A site made of helix ends and loops poses an awkward chemical problem: a binder must cover scattered nonpolar patches while also satisfying exposed backbone groups and acidic side chains. Such a site was the subject here, on a TIGR03618 family F420-dependent PPOX class oxidoreductase from Actinomycetes. The binder was a nanobody.

Target sequence: MSVEFTAAVASILDAPEFATLATLQPDGQPQLSVVWLARDGDDLLMSTVKGRQKHRNLGRDPRATVLVYPKANPYSYVEVRGTVTMTEEGGRELIDRLNLQYTGGDRYTMDDGSDNVRVVIRLTPSKVIAL

Starting nanobody: QVQLVESGGALVQPGGSLRLSCAASGFTTPIKVVRWYRQAPGKEREWVAGMSVSLGIKSYEDSVKGRFTISRDDARNTVYLQMNSLKPEDTAVYYCNVYNGRDYWGQGTQVTVSS

Predicted complex (target, then binder):
């Protein structure tokens, strides 16, 4: 069951802002990383590369938490908890979309010449906590 | 009505400098991404520089890095492209673009770099 975002929460999610993604290590320790995010209706989209720690963690345990806040007022933060599905389909399109939103560039070039396989992380929210 | 109006295009010698301006008006939601594109005769329009407004992060096409600077004046809602060390291959019509969920384009301003 997905959770709808309020207009205030959607505004923060769509800014864009840098987000922190928490995944679970095999021993239960949270693993944190900074990610770019985009919204697809009531879902959150993030990009990773096949084989990175967050990709391995989410493949084993799909629970994830995202923290995001406006740089100008970090006390107006949003925490989104939910479960993740992952697909390679659309991975190139997503990283280009994120690159546009976060840097103004038309194409993400940092994978050029690598064997990187881009993976779409889709987080379906189960709980949204906003202050 | 959304309007983007570029200015500052001129004829300049190689090694010269120009500053392009783009006055933005009529937007009802915050501007999120500003960009400059250029189109040389017979070529496709190509991205030159971009900026995430909220984050202040700037990006540049490789051939212009270190020579061009995108900037914005928040108070005047104006986007700039400072172009230094100009080369003949920079000759093009330069277009301002705003992305706000969809693309908005200006009319373009001609830059010619020639001896």
């Amino acid at each position: 069951m997905s959770v709808e975002f309020t207009a205030a929460v959607a505004s923060i999610l769509d800014a864009p802002e840098f987000a922190t993604l928490a995944t679970l290590q095999p021993d239960g320790q949270p693993q944190l990383s900074v990610v770019w995010l985009a919204r697809d209706g009531d879902d959150l989209l993030m990009s990773t590369v096949k084989g990175r720690q967050k990709h391995r963690n989410l493949g084993r345990d799909p629970r994830a938490t995202v923290l995001v806040y406006p740089k100008a007022n970090p006390y107006s933060y949003v925490e989104v908890r939910g479960t993740v599905t992952m697909t390679e389909e659309g991975g190139r399109e997503l990283i280009d979309r994120l690159n546009l939103q976060y840097t103004g560039g038309d194409r993400y070039t940092m994978d050029d010449g690598s064997d990187n396989v881009r993976v779409v992380i889709r987080l379906t929210p189960s709980k949204v906590i906003a202050l | 009505q959304v309007q983007l109006v570029e200015s500052g295009g001129a004829l300049v010698q190689p090694g010269g400098s120009l500053r392009l301006s783009c006055a933005a008006s009529g937007f009802t939601t915050p501007i999120k991404v500003v960009r400059w594109y250029r189109q040389a005769p017979g070529k496709e329009r190509e991205w030159v520089a971009g900026m995430s407004v909220s984050l202040g992060i700037k990006s540049y096409e490789d051939s212009v890095k270190g020579r061009f600077t995108i900037s914005r004046d928040d108070a005047r809602n104006t986007v700039y492209l400072q172009m230094n060390s100009l080369k003949p291959e920079d000759t093009a019509v330069y277009y301002c673009n705003v992305y706000n969920g969809r693309d908005y384009w200006g009319q373009g301003t001609q830059v010619t770099v020639s001896s």

Residues are numbered sequentially along each chain, without an antibody scheme. The starting nanobody met the target at D14 to F18 and at L100 to D106, and served as the first baseline, meaning the best design so far. All structures and outcomes came from computing and comparing predicted interfaces, not from measurement.

## Design 1: R35H

With R35H in CDR1, the nanobody was predicted to bind far more weakly. The arginine had lain against target L100 and G104 and formed a salt bridge with D106, whereas the histidine variant could not be placed reliably. Histidine is shorter and mostly neutral, so it probably supplied neither the reach nor the charge.

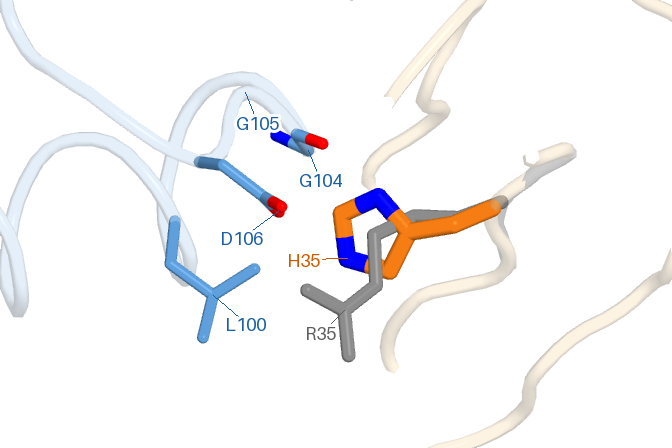
R35H is overlaid on the baseline pose, with the old side chain gray, the new one orange, and target L100, G104, G105 and D106 blue. In every panel, a dashed line is a polar contact in that particular model; the description keeps to bonds found in a majority of the models.

## Design 2: I57G

The CDR2 substitution I57G was strongly disfavored by the calculation. Isoleucine had rested on target F18 and T103, and without it no dependable complex emerged. Glycine presumably uncovered this patch and may also have loosened the loop.

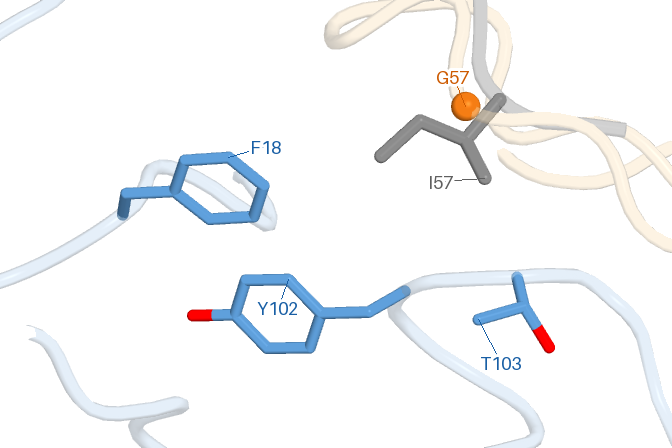
I57G is shown beside target F18, Y102 and T103.

## Design 3: S52E, S59L and Y99W

Combining S52E and S59L in CDR2 with Y99W in CDR3 made binding much less likely, by the model. S52 had hydrogen-bonded to the target backbone at Q101, S59 had done so at T103 and G105, and Y99 had leaned on target L100. The variant had no well-defined binding position. Larger side chains may have crowded the interface, but no single substitution could be blamed.

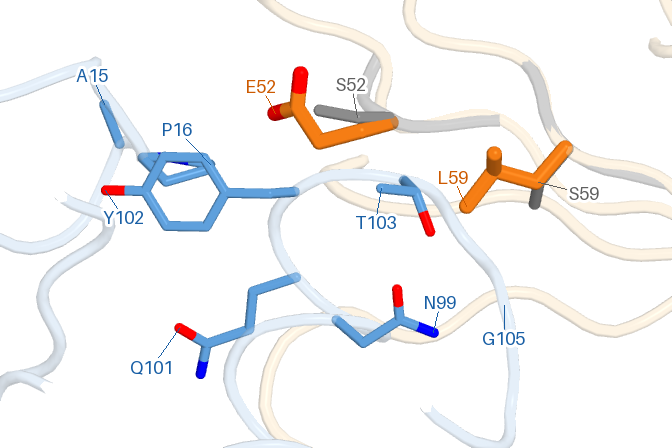
S59L and S52E are overlaid on the baseline pose near target A15, P16, N99, Q101, Y102, T103 and G105.

## Design 4: V33A

V33A, in CDR1, was expected to hurt binding. Valine had fitted against target L100 and Q101, while alanine only grazed L100. In this background, trimming the side chain apparently cost useful packing.

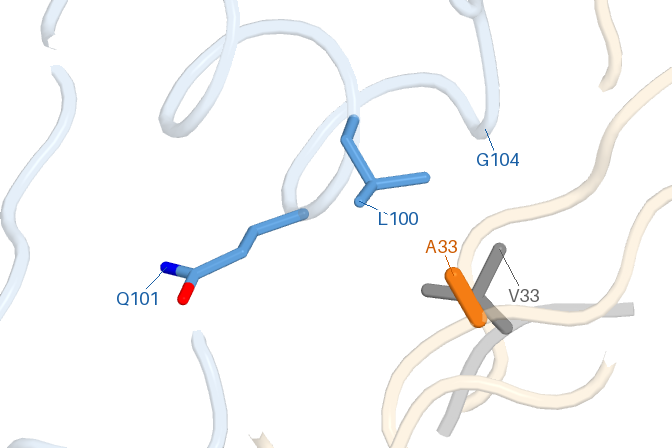
V33A is shown with target L100, Q101 and G104.

## Design 5: K32Y, V33A and S52G

Together, K32Y and V33A in CDR1 and S52G in CDR2 left predicted binding about the same, and the baseline stood. K32 and S52 gave up hydrogen bonds to the target backbone at D14 and Q101, and all three new residues made only glancing contact. However, binder M51 gained a backbone-to-backbone hydrogen bond with target T103, and binder S54 packed against target P16 and hydrogen-bonded to E17. These gains may have offset the losses.

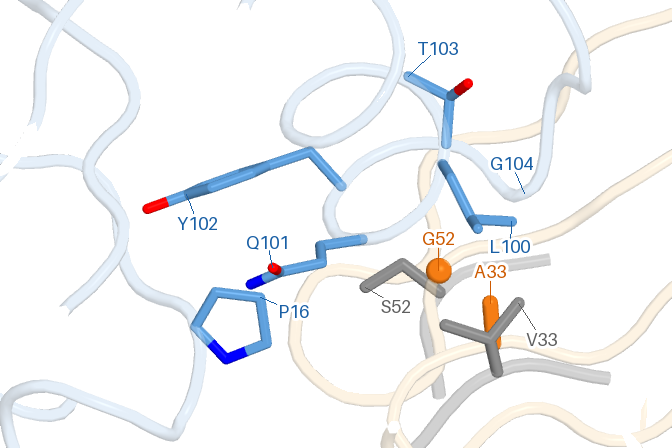
S52G and V33A are shown among target P16 and L100 to G104.

## Design 6: S54I

The calculation was essentially indifferent to S54I in CDR2, which was not kept. A hydrogen bond to the backbone of target P16 gave way to nonpolar contact with A15, seemingly an even exchange.

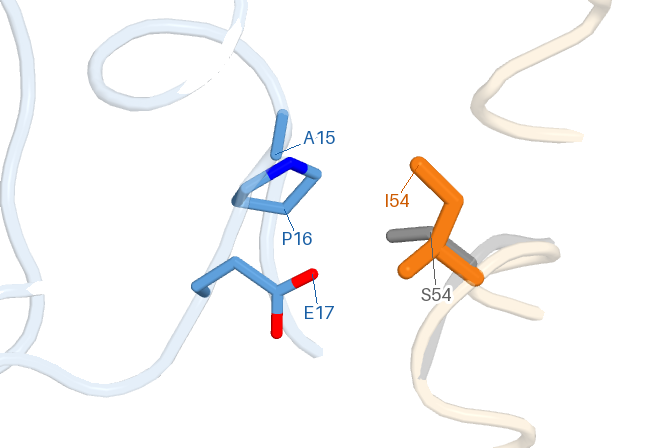
S54I is shown next to target A15, P16 and E17.

## Design 7: V33H

The V33H design was expected to be a much weaker binder. Valine had sat against target L100 and Q101, but with histidine the model found no convincing arrangement. The ring was probably too bulky or polar for that space.

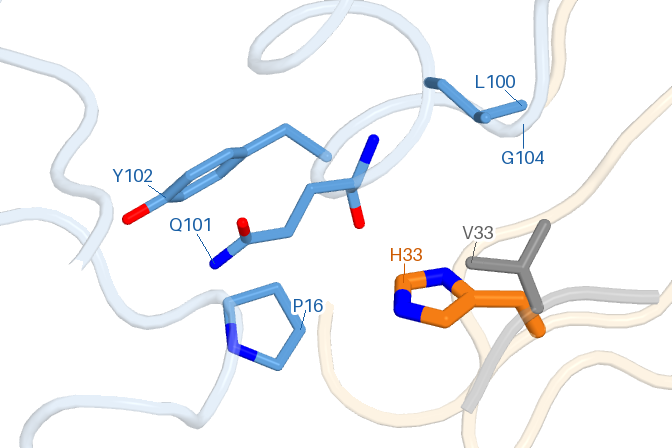
V33H is shown with target P16, L100, Q101, Y102 and G104.

## Design 8: S52G

S52G alone was predicted to bind more tightly and became the baseline. Serine's hydrogen bond to the target Q101 backbone and its packing against Y102 gave way to faint contacts along Q101 to G104. Meanwhile, binder M51 again bonded backbone to backbone with target T103, and binder L55 reached target E17. Removing the side chain plausibly let the two main chains approach and pair.

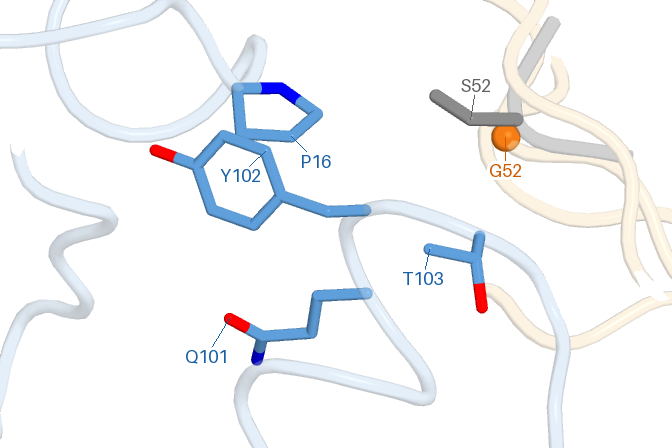
S52G is shown near target P16, Q101, Y102 and T103.

## Design 9: R35P

R35P was heavily disfavored by the calculation. No reliable complex remained to replace arginine's contacts with target L100, G104 and D106. Like histidine, proline lacks a long cationic side chain, and it may also have distorted the binder's strand.

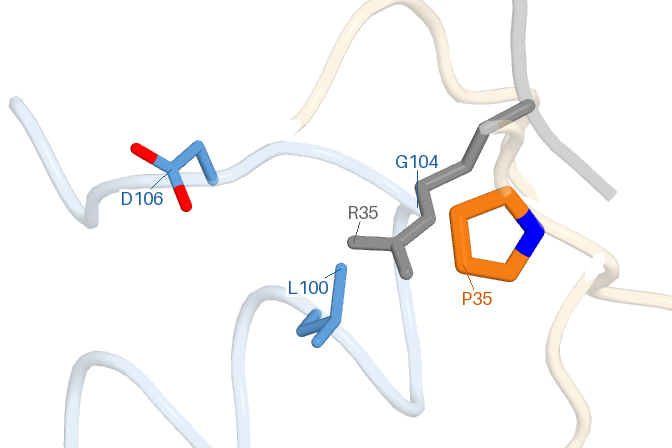
R35P is shown with target L100, G104 and D106.

## Design 10: L55V

L55V in CDR2 made little difference to predicted binding, so the baseline was retained. Valine covered target E17, F18 and Y102 as leucine had, suggesting that either aliphatic residue sufficed. Binder S54 added contacts with target A15, P16 and E17, without evident benefit.

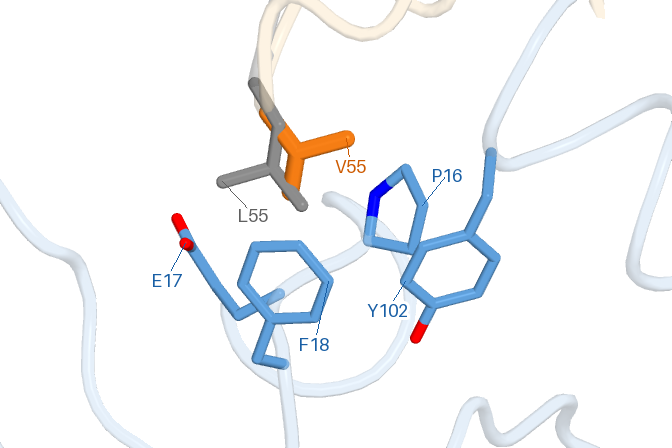
L55V is shown beside target P16, E17, F18 and Y102.

## Design 11: S54V, L55V and D103S

The design joining S54V and L55V with D103S in CDR3 was expected to be a stronger binder, and all three were carried forward. V54 traded serine's hydrogen bond for packing across target A15, P16 and E17, and binder K32 gained contact with A15. V55 kept leucine's partners, while binder position 103 had no persistent target contact before or after. The broader packing at 54 was a plausible cause, although that substitution was not tested alone.

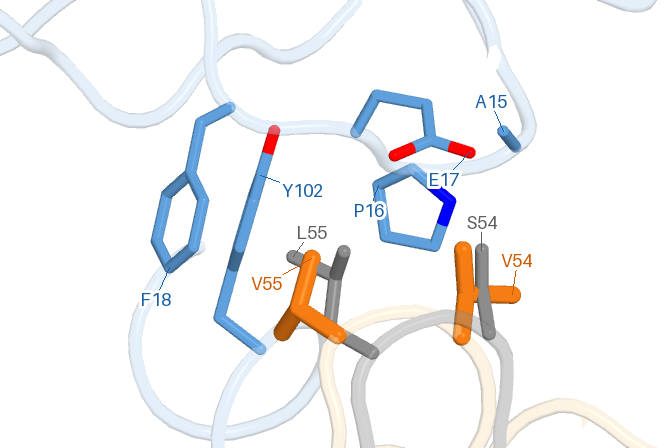
L55V and S54V are shown against target A15 to F18 and Y102.

## Design 12: V33E

V33E made the nanobody far less likely to bind, by the model. Valine had packed against target Q101 in this baseline, and the glutamate variant could not be positioned with confidence. A longer, charged side chain would probably have been both cramped and poorly hydrated there.

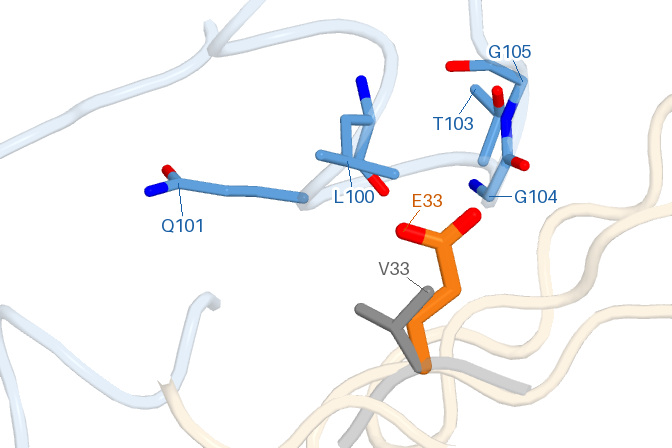
V33E is overlaid on the baseline pose near target L100, Q101, T103, G104 and G105.

## Design 13: V54Q

With V54Q, the design was predicted to bind much more weakly. Yet glutamine met the same target residues as valine, A15, P16 and E17, and binder W47 gained packing against target G104. The contacts did not explain the result, though glutamine's polarity and flexibility might have mattered.

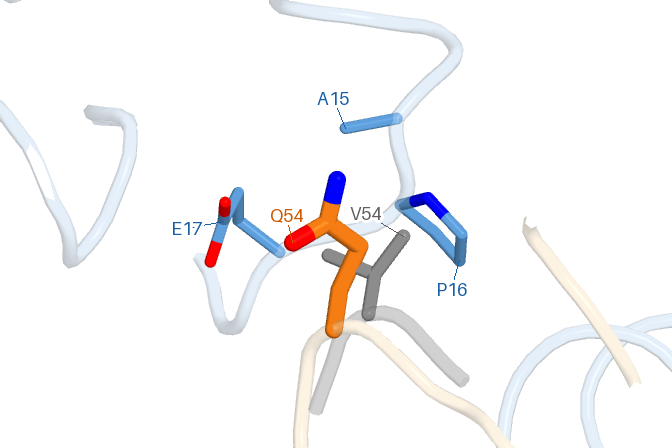
V54Q is shown with target A15, P16 and E17.

## Design 14: Y99S

Y99S in CDR3 was disfavored by the calculation. Tyrosine had covered target L100, whereas serine made no lasting contact. New packing between binder W47 and target G104 apparently did not make up for the missing ring.

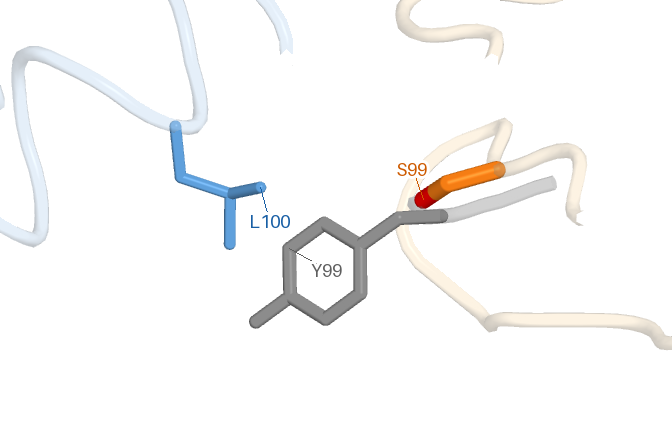
Y99S is shown beside target L100.

## Design 15: S59A

S59A was expected to weaken binding. Serine had hydrogen-bonded to the target backbone at T103 and G105, and alanine merely brushed those residues. Since the two side chains differ only by a hydroxyl, that group was probably what counted.

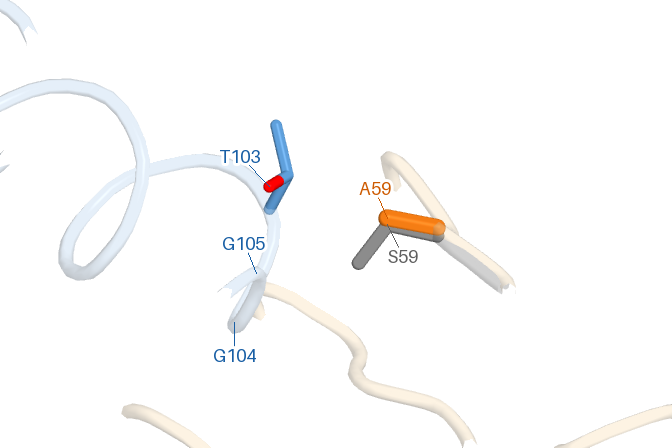
S59A is shown near target T103, G104 and G105.

## Design 16: V33A

Made on the current baseline, V33A was predicted to bind more tightly and was kept. Valine's packing against target Q101 became light contact with L100, Q101 and G104. Binder K32 shifted from target A15 to P16, and binder S59 lost its packing against target T103 and its bond to G105. These changes did not readily explain the gain. The same substitution had been disfavored in design 4, so the intervening substitutions may have reseated the binder and left less need for bulk at 33.

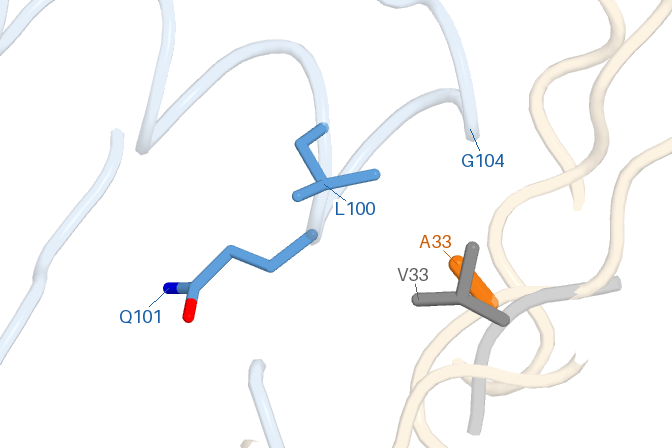
V33A is shown facing target L100, Q101 and G104.

## Design 17: A33D, R35Q and G52Y

The combination of A33D, R35Q and G52Y was expected to hurt binding severely. A33 and G52 had only skimmed the target, and R35 had paired with target D106; the variant yielded no trustworthy pose. Added charge at 33, lost charge at 35 and bulk at 52 could each have contributed, but their effects were not separable.

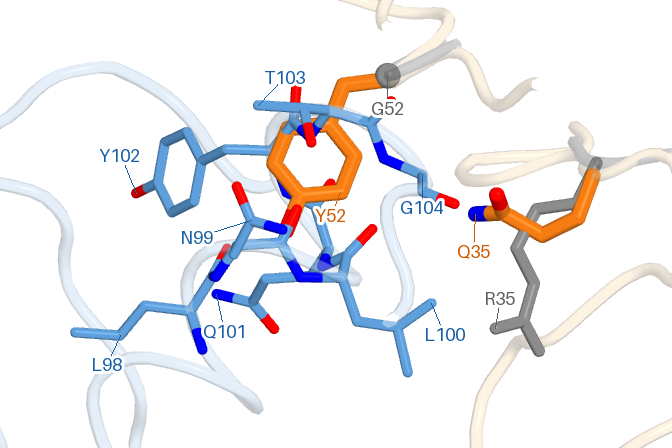
G52Y and R35Q are overlaid on the baseline pose beside target L98 to G104.

## What the predictions favored

The best design overall was design 16, carrying V33A, S52G, S54V, L55V and D103S. Its interface was modelled with confidence, and it was predicted to bind far more tightly than the starting nanobody.

Final sequence: QVQLVESGGALVQPGGSLRLSCAASGFTTPIKAVRWYRQAPGKEREWVAGMGVVVGIKSYEDSVKGRFTISRDDARNTVYLQMNSLKPEDTAVYYCNVYNGRSYWGQGTQVTVSS

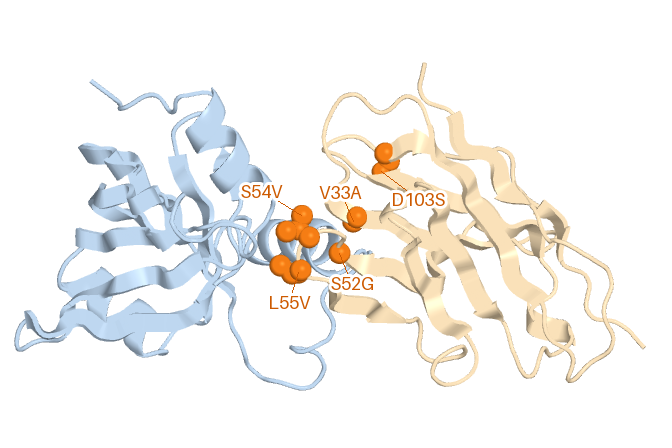
The final complex is shown with the target pale blue, the binder pale orange, and side chains that differ from the start as orange spheres.

The predictions favored arginine at binder position 35, paired with target D106. Framework residues Y37 and W47 also contacted D106, although neither was varied. Nonpolar cover came from valines at binder positions 54 and 55 over target A15 to F18, isoleucine at 57 against target F18 and T103, and tyrosine at 99 against target L100. Leucine served about equally well at 55.

Near the target backbone from Q101 to G105, the calculation preferred small binder residues: glycine at 52, which accompanied the pairing of binder M51 with target T103, serine at 59 for its hydroxyl, and alanine at 33, though only in the later background. By the same predictions, the changes to avoid in the binder were replacing R35, placing bulk or negative charge at 33, putting glutamine at 54, and cutting back the side chains at 57, 59 or 99.